# Design review: an antibody Fv against a Dehalococcoidia aminotransferase domain

The target was the aminotransferase class I/classII large domain-containing protein from a Dehalococcoidia bacterium.

Target sequence: MMEKFRIRRKIVHEGLNSIEGIDCRLPLGAFYAFPNISGTGLTSSEFAGKAFDEYGVALLSGTAFGKYGDNYIRISFANSEDNLSLAIDRLSKMIKDLH

Starting Fv, numbered sequentially along each chain: VH: QVQLVQSGAEVKKPGSSVKVSCKASGGAIREINVSWVRQAPGQGLEWMGWILPIVGRTNYAQKFQGRVIITADESSNTAYMELNSLKSEDTAVYYCAKLDNSDDPNDPGGTQAPLDIWGQGTMVTVSS VL: DIVLTQTPLSLPVSLGDQASISCRSSQSLVDINGVNYLHWYLQKPGQSPKLLIYKASNRYSGVPDRFSGSGSGTDFTLKISRVEAEDLGVYFCSQGVLKSHRTFGAGTKLELK

In silico complex, binder last:
């Protein structure tokens, strides 16, 4: 169980940090990462909406946590390794498509 | 400590392909992020691409896009770089190098990390 | 691409001299957290490159304290306070600020007069 959690955290942390405009601190909590997406040029609501509607990635806008959350999103890594890698690929494509 | 040992020198003809291996010891390749860098004789260093095996992601320099394939194989604990459609200007020493890992919460690590451990290099000569 | 310009390209020295190598970037190398992603490598003759300095000013493990790095943004300097024979070779700066690719300077050859 701990090894699966460590690997999933590593996938999300390194995967998100491989995407231009996204900076993700090492998740300290059990199930969530809170990447800063301000470098993408999108608000957190735009990011979350586009990710879901156009790329099939479900995540939460940081505005659910207050007005200062607009630079952040929440993504769960309570998921399979394959699904997390797929989510990372989809978010990477979304960011490349923005220009 | 991680070590990277590369395959031996190769002589190739134009139009052929080369596949250079980079075997890791002291760590699992699945968790070792690797960049490939080449150096033509008497020239500087040229970055070719990276692989992040844990997430299955690769990225290639535009110059090599479509000709280079970087892979990692967990069963042999080895990363590979394949360069296709070789030309004489591809004659170079090819290095694999590890991206440093960091446990610092404020350090993104990954693709921005320095190259802390280098393989010994593999000379690839392309001549008719 | 981010272009790194090293000066000088060749630096002849006597042993015991102070040496100074410049790396100038076409774009800022500072990330959102204020970290400068500029790294220095030494390639001795017949060897692979070795990491010397990372994130502008941090000495890698085993690197003598006669090596120091400084600078921020677009202008960076590597200094060697007293050159020794084992310091001869080619010095490269490299940027890591972009996640998608890296670049290197052309190199500075530190050689005996």
């Amino acid at each position: 169980m701990m090894e699966k959690f460590r690997i999933r955290r590593k996938i999300v942390h390194e995967g998100l940090n491989s995407i231009e405009g996204i900076d993700c601190r090492l998740p300290l909590g059990a199930f969530y990462a809170f990447p800063n997406i301000s470098g993408t040029g999108l608000t957190s609501s735009e990011f979350a909406g586009k990710a879901f509607d156009e790329y099939g990635v479900a995540l939460l806008s940081g505005t659910a946590f207050g007005k200062y959350g607009d630079n952040y999103i929440r993504i769960s890594f309570a998921n399979s390794e394959d699904n997390l890698s797929l989510a990372i690929d989809r978010l990477s494509k979304m960011i490349k498509d923005l220009h | 400590q991680v070590q990277l040992v590369q395959s031996g020198a190769e002589v190739k003809k134009p139009g052929s392909s080369v596949k250079v291996s980079c075997k890791a010891s002291g760590g699992a390749i699945r968790e070792i992020n690797v960049s490939w860098v080449r150096q033509a004789p008497g020239q500087g260093l040229e970055w070719m691409g990276w692989i992040l095996p844990i997430v299955g992601r690769t990225n290639y320099a535009q110059k090599f896009q479509g000709r280079v394939i970087i892979t990692a194989d967990e069963s042999s604990n080895t990363a590979y770089m394949e360069l296709n459609s070789l030309k004489s200007e591809d004659t170079a020493v090819y290095y694999c190098a590890k991206l440093d890992n960091s446990d610092d919460p404020n350090d993104p690590g990954g693709t921005q990390a320095p190259l802390d451990i280098w393989g010994q290099g593999t000379m690839v000569t392309v001549s008719s | 691409d981010i272009v790194l310009t090293q000066t000088p390209l060749s630096l002849p020295v006597s042993l015991g001299d102070q040496a100074s190598i410049s790396c100038r970037s076409s774009q800022s190398l500072v990330d959102i957290n204020g970290v400068n992603y500029l790294h220095w490598y030494l390639q001795k003759p017949g060897q692979s490159p070795k990491l010397l300095i990372y994130k502008a000013s941090n000495r890698y493990s085993g690197v003598p304290d006669r090596f120091s790095g400084s600078g921020s943004g677009t202008d960076f300097t590597l200094k060697i306070s007293r050159v020794e024979a084992e310091d001869l070779g080619v010095y490269f700066c490299s940027q890591g600020v972009l996640k998608s690719h890296r670049t290197f300077g052309a190199g500075t050859k530190l050689e005996l007069k």

All structures and changes in binding described here were computed, not measured.

## The heavy-chain loops and the target's Ile7 to Glu14 helix

Heavy L52Y, P105E and P108T together were predicted to weaken binding. In CDR-H2, Tyr52 formed a hydrogen bond with target Glu14, while heavy Asn33 lost its own. In CDR-H3, Glu105 gave up the proline's backbone bond to target Leu26, and Thr108 only grazed target Asn17, where the proline had rested. Removing prolines may have loosened the loop, although no mutation was tested alone.

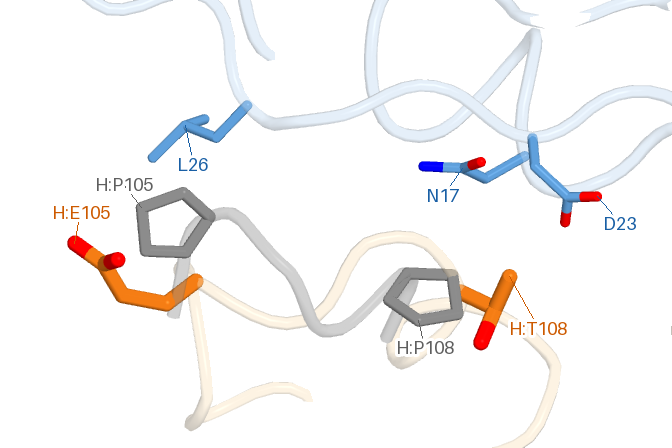
Heavy P108T and P105E near target Asn17, Asp23 and Leu26, with old side chains gray, new ones orange and target residues blue. The close-ups each come from a single predicted structure, whose polar contacts are dashed; the text follows the consensus of the predictions, so the two can differ.

Heavy I54L appeared to raise predicted affinity, and this mutant became the reference. Both side chains at this CDR-H2 position lay against target Ile7, Lys10 and Ile11, a helical surface suited to aliphatic groups. Nearby, heavy Glu31 gained a salt bridge to target Lys10 and heavy Val55 a backbone bond to target Ser85, while heavy Arg57 lost its salt bridge to target Asp89. Any benefit may therefore have come from small adjustments around the leucine.

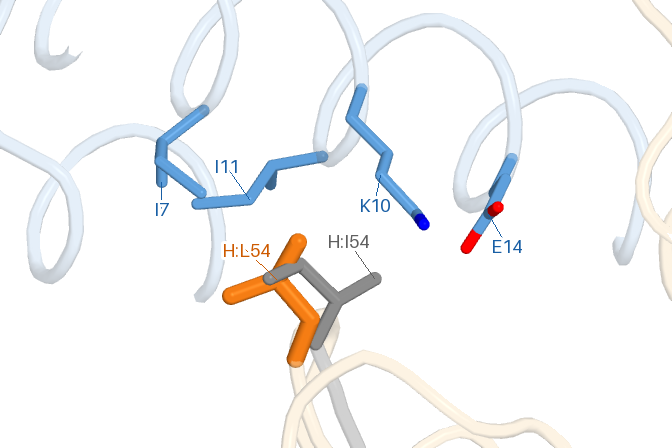
Heavy I54L beside target Ile7, Lys10, Ile11 and Glu14.

The mutant combining heavy N101L and P114I with light Y37R and L98S was modelled as a stronger binder and became the reference. Leu101 in CDR-H3 settled against target Glu14, which the asparagine had only brushed, and the other new residues made little or no contact. Heavy Asp103 also gained hydrogen bonds to target His13 and the Leu26 backbone. Better packing and a repositioned CDR-H3 were plausible contributors, but credit could not be divided.

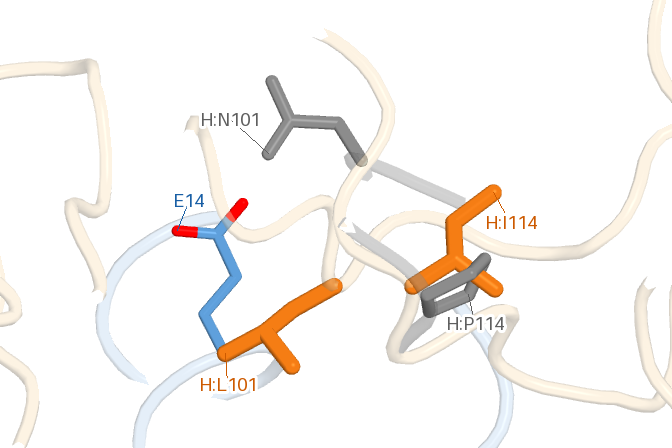
Heavy N101L and P114I with target Glu14, the old binder laid onto the new pose.

Heavy N33Q and A113R with light Y60F were classed as affinity-enhancing in the prediction, and all were carried into the reference. Their own contacts did not explain this: Gln33 lost the asparagine's hydrogen bond to target Glu14, Arg113 only skimmed target Asn17, and Phe60 stayed clear of the target. The effect may have been indirect, since heavy Leu52, Val55 and Asp103 gained packing against target Glu14, Ser85 and Arg25, respectively.

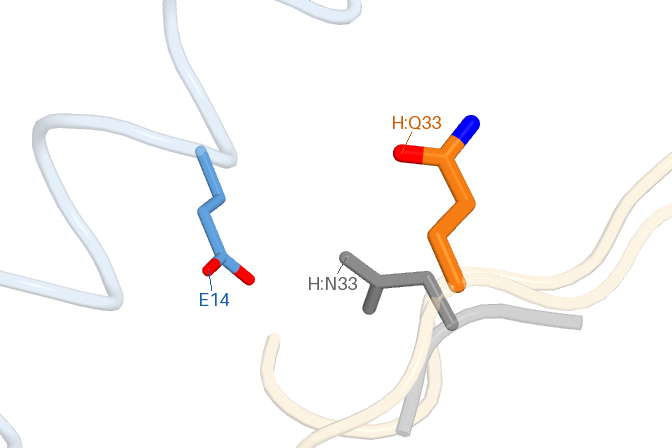
Heavy N33Q near target Glu14.

## CDR-L3, CDR-H3 and the target's Ile19 to Leu28 loop

For predicted binding, light S100G was about neutral, and the reference was kept. The CDR-L3 serine had bonded to target Glu20 through both its hydroxyl and its backbone. Glycine retained the backbone bond, suggesting that the hydroxyl added little.

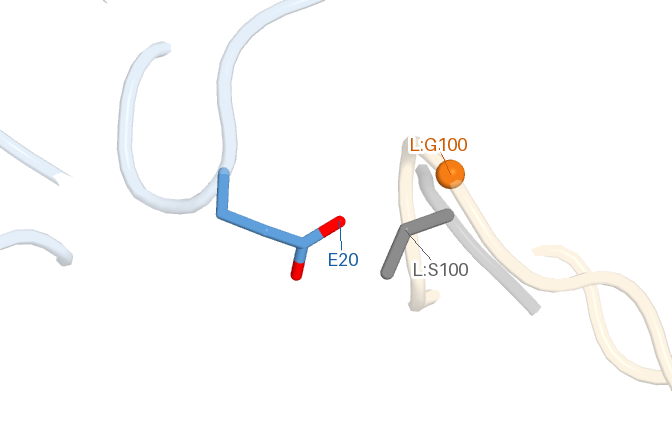
Light S100G beside target Glu20.

Heavy L101K with light S98Y and K99T lowered predicted affinity. Light Lys99 had lain along target Asn17, Ile19 and Glu20, donating hydrogen bonds to the backbone of Asn17 and Ile22. The shorter threonine bonded to target Ser18 and Glu20 instead. Heavy Lys101 added a bond to the target Glu14 backbone and light Tyr98 leaned on target Glu20, but these gains perhaps could not replace the reach of Lys99.

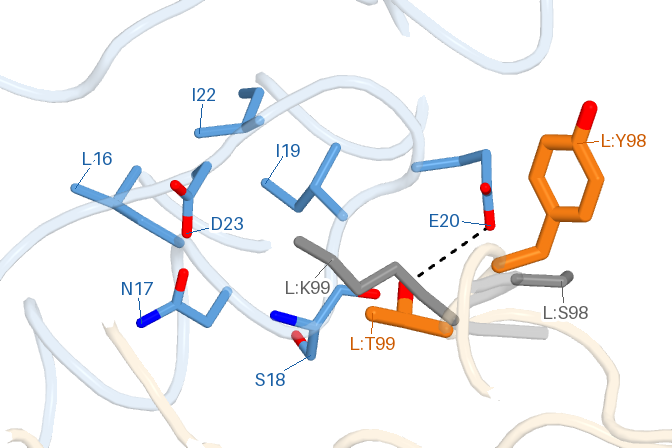
Light K99T and S98Y with target Leu16 through Glu20, Ile22 and Asp23.

Heavy L101Y, D103Y and T111S, all in CDR-H3, seemed to leave predicted affinity lower. Tyr101 still covered target Glu14. Tyr103 touched target Leu26 but lost the aspartate's salt bridge to Arg25 and its bond to the Leu26 backbone. Ser111 kept none of the threonine's hold on target His13 and the Cys24 backbone. The likely cost was disruption of this polar network, which also shed the backbone bonds from heavy Asp104 and Asp107 to target Arg25.

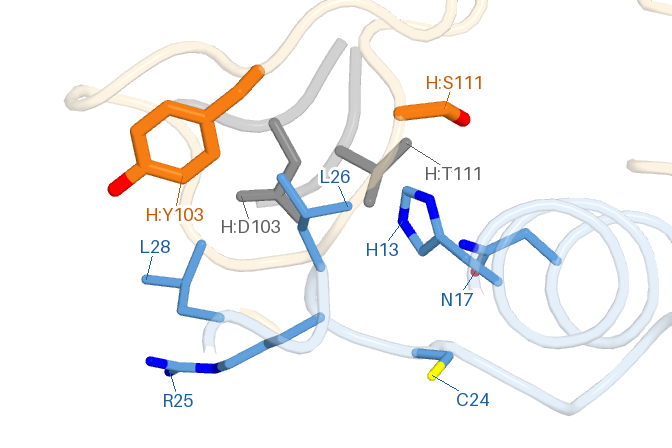
Heavy D103Y and T111S among target His13, Asn17, Cys24, Arg25, Leu26 and Leu28.

The mutant carrying heavy E31D and T111Y with light G96N was modelled as a much weaker binder. In CDR-H1, the shorter Asp31 still touched target Lys10 but lost the salt bridge to Arg6 and contact with Ile7. Tyr111 lay against target His13 and Asn17 without the threonine's hydrogen bonds, and light Asn96 made no lasting contact. Either heavy-chain loss could have mattered, as could replacing the flexible light-chain glycine.

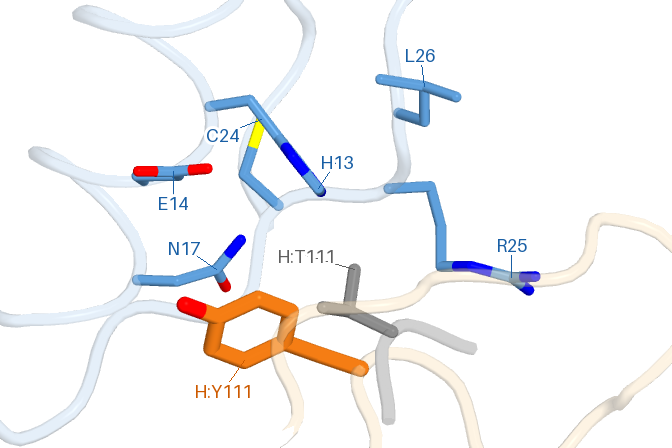
Heavy T111Y with target His13, Glu14, Asn17, Cys24, Arg25 and Leu26.

Light S98R was classed as roughly affinity-neutral in the prediction and was not retained. Arginine packed against target Glu20 and formed a salt bridge with it, where serine had hardly made contact. An exposed ion pair often gains little over hydration, which may explain the result.

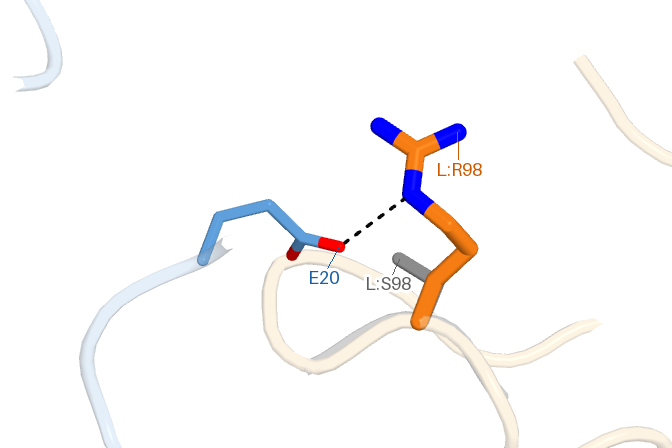
Light S98R beside target Glu20.

## CDR-H2, CDR-L1 and neighbouring contacts

For predicted binding, heavy L54T and V55T with light I32V were strongly detrimental. Thr54 stayed against target Lys10 and Ile11 and added a hydrogen bond to Glu14. Thr55 kept target Ile11 and Ser85 but lost Ile88. In CDR-L1, Val32 touched target Gly39 instead of Asp23 and Asn36. Placing hydroxyls against a largely nonpolar patch was a plausible penalty, though inseparable from the light-chain change.

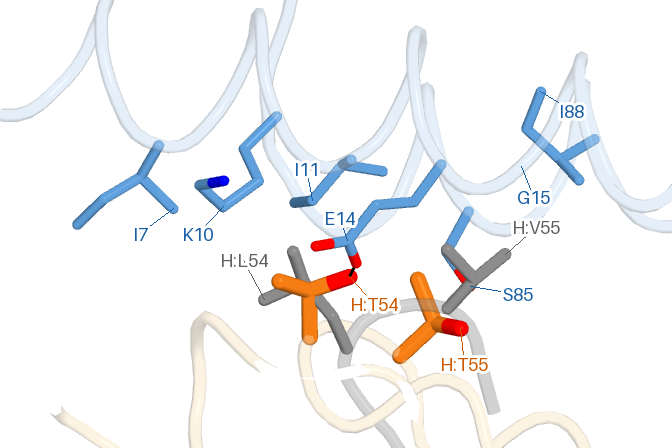
Heavy L54T and V55T against target Ile7, Lys10, Ile11, Glu14, Gly15, Ser85 and Ile88.

Heavy R30D, L54V and P108R with light I32M were predicted to weaken binding. The charge reversal at heavy position 30 removed a salt bridge to target Glu81, and Arg108 found no steady partner. Val54 stayed on the helix, while light Met32 spread further than isoleucine, reaching target Gly21, Ile22 and Gly39. That broader contact did not rescue the mutant, and the lost salt bridge was one possible cause.

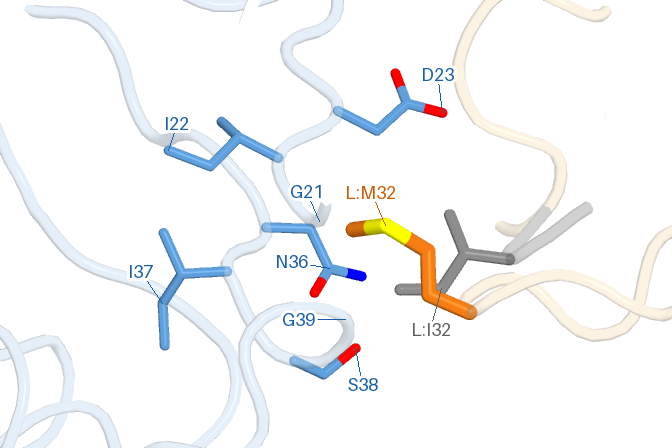
Light I32M with target Gly21 through Asp23 and Asn36 through Gly39.

Heavy R57K appeared to leave predicted affinity about where it was, so the reference stood. Lysine preserved the arginine's hydrogen bonds to target Ser18 and Ser92, adding packing and a backbone bond at Ser18. Either long, basic donor seemed adequate at this CDR-H2 position.

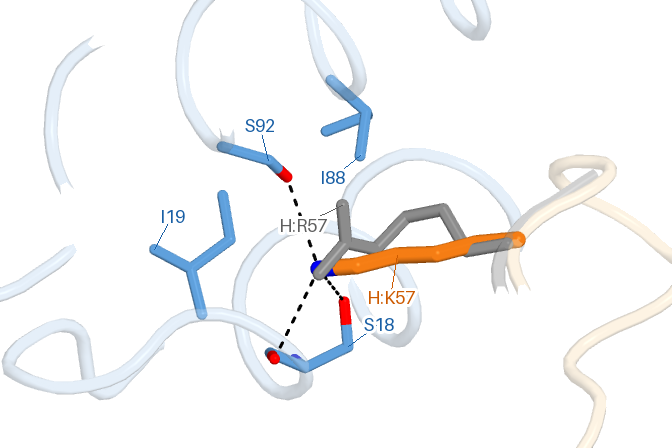
Heavy R57K near target Ser18, Ile19, Ile88 and Ser92.

## CDR-H3 and the helical face

The heavy P108W mutant was modelled as a weaker binder. Proline had only grazed target Arg25, and tryptophan made no stable contact. Elsewhere, heavy Asp107 gained a salt bridge to target Arg25, but heavy Pro105 left target Leu28 and heavy Thr111 lost its bond to target His13. This isolated mutation suggested that Pro108 helped shape CDR-H3, consistent with the mutants containing threonine or arginine there.

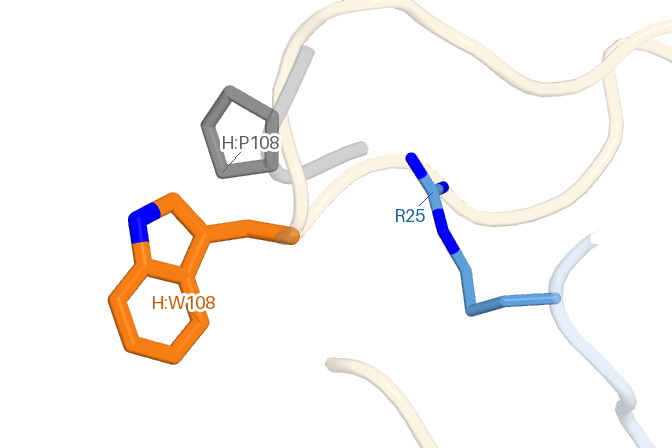
Heavy P108W near target Arg25.

Heavy L54K and L101E with light N33G were classed as strongly affinity-reducing in the prediction. Lys54 kept target Ile11 but lost Lys10, Glu101 no longer covered target Glu14, and light Gly33 dropped a hydrogen bond to target Asp23. Heavy Glu31 also lost its salt bridge to target Arg6. Both heavy mutations put a charge where leucine had rested against a residue of that same charge, making repulsion a reasonable suspect.

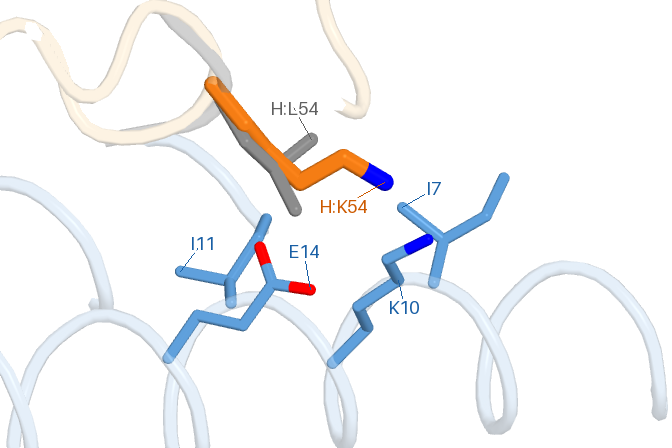
Heavy L54K facing target Ile7, Lys10, Ile11 and Glu14.

For predicted binding, heavy R30F and G110Q with light S98N were highly unfavorable. Phe30 lost the salt bridge to target Glu81, Gln110 made no steady contact, and light Asn98 remained as peripheral to target Glu20 as serine. Heavy Asp103 also lost its salt bridge to target Arg25, perhaps because replacing the glycine altered CDR-H3.

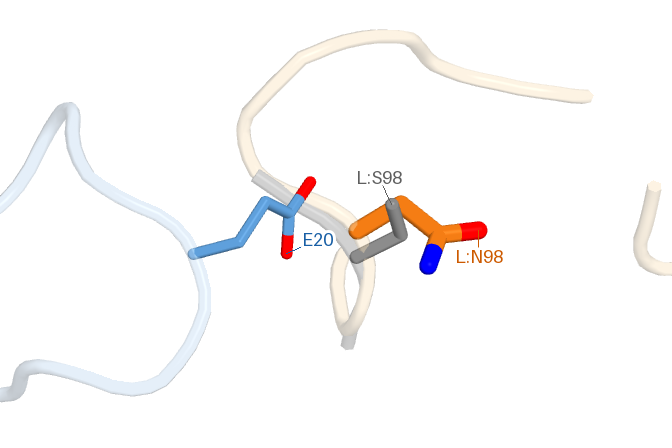
Light S98N near target Glu20.

Heavy L54I was predicted to leave binding essentially unchanged, and leucine was kept. Isoleucine maintained contact with target Lys10 and Ile11 and also reached Ile7. Because this reversed the earlier I54L mutation at no clear cost, leucine's advantage seemed to depend on the surrounding sequence or to be modest.

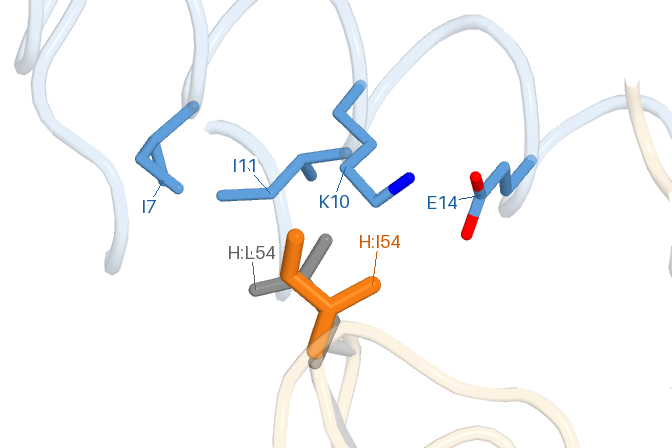
Heavy L54I against target Ile7, Lys10, Ile11 and Glu14.

Heavy L54K, L101F, D104E and G110L together left predicted affinity far lower. The complex could not be modelled reliably, so there were no new contacts to interpret. In the reference, Leu54 and Leu101 had rested on the target helix, while Asp104 and Gly110 lay by target Arg25. Both Lys54 and a replacement of Gly110 had appeared in other poorly scoring mutants, but neither was isolated.

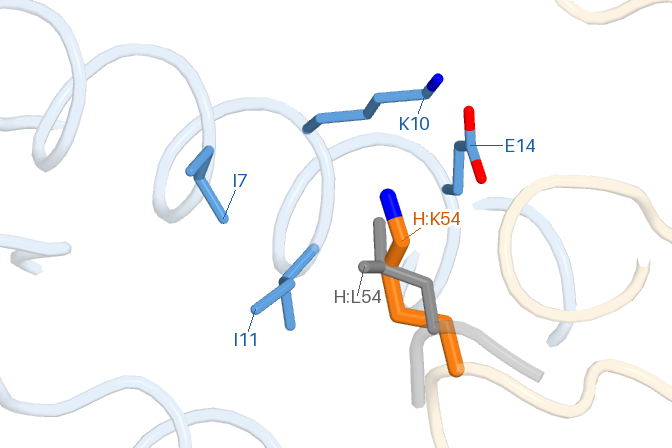
Heavy L54K with target Ile7, Lys10, Ile11 and Glu14.

## The resulting interface

The best design was the reference established by the fourth mutant. It carried heavy N33Q, I54L, N101L, A113R and P114I with light Y37R, Y60F and L98S. It was predicted to bind far better than the starting Fv, with a confidently modelled interface.

Final sequence: VH: QVQLVQSGAEVKKPGSSVKVSCKASGGAIREIQVSWVRQAPGQGLEWMGWILPLVGRTNYAQKFQGRVIITADESSNTAYMELNSLKSEDTAVYYCAKLDLSDDPNDPGGTQRILDIWGQGTMVTVSS VL: DIVLTQTPLSLPVSLGDQASISCRSSQSLVDINGVNRLHWYLQKPGQSPKLLIYKASNRFSGVPDRFSGSGSGTDFTLKISRVEAEDLGVYFCSQGVSKSHRTFGAGTKLELK

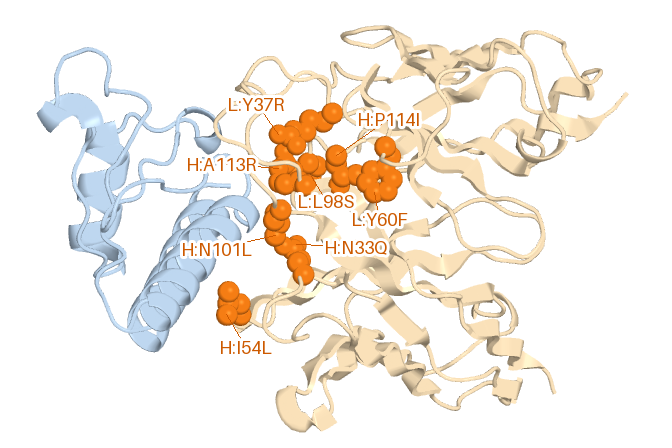
The final complex, with the target pale blue, the binder pale orange and side chains that differ from the start as orange spheres.

## What the target wants from a binder

On the helices, the predictions favored aliphatic side chains: leucine or isoleucine at heavy 54 against target Lys10 and Ile11, valine at heavy 55 against target Ile11 and Ile88, and leucines at heavy 52 and 101 over target Glu14. Around these, the best models paired heavy Arg30 with target Glu81, heavy Glu31 with target Arg6, and arginine or lysine at heavy 57 with target Ser18 and Ser92.

Along the target loop, they favored well-placed polar groups. Heavy Asp103 engaged target Arg25 and Leu26, heavy Thr111 held target His13 and Cys24, light Lys99 reached the target backbone at Asn17 and Ile22, and light Asn33 bonded to target Asp23. Light positions 98 and 100 tolerated the single mutations tried, and an extra salt bridge to target Glu20 brought no clear gain.

The predictions argued against polar or charged residues at heavy 54, 55 and 101, removing Arg30, shortening Glu31 or light Lys99, and replacing CDR-H3's Pro105, Pro108 or Gly110. Of these cautions, only Pro108 rested on a single mutation; the rest were inferred from combinations.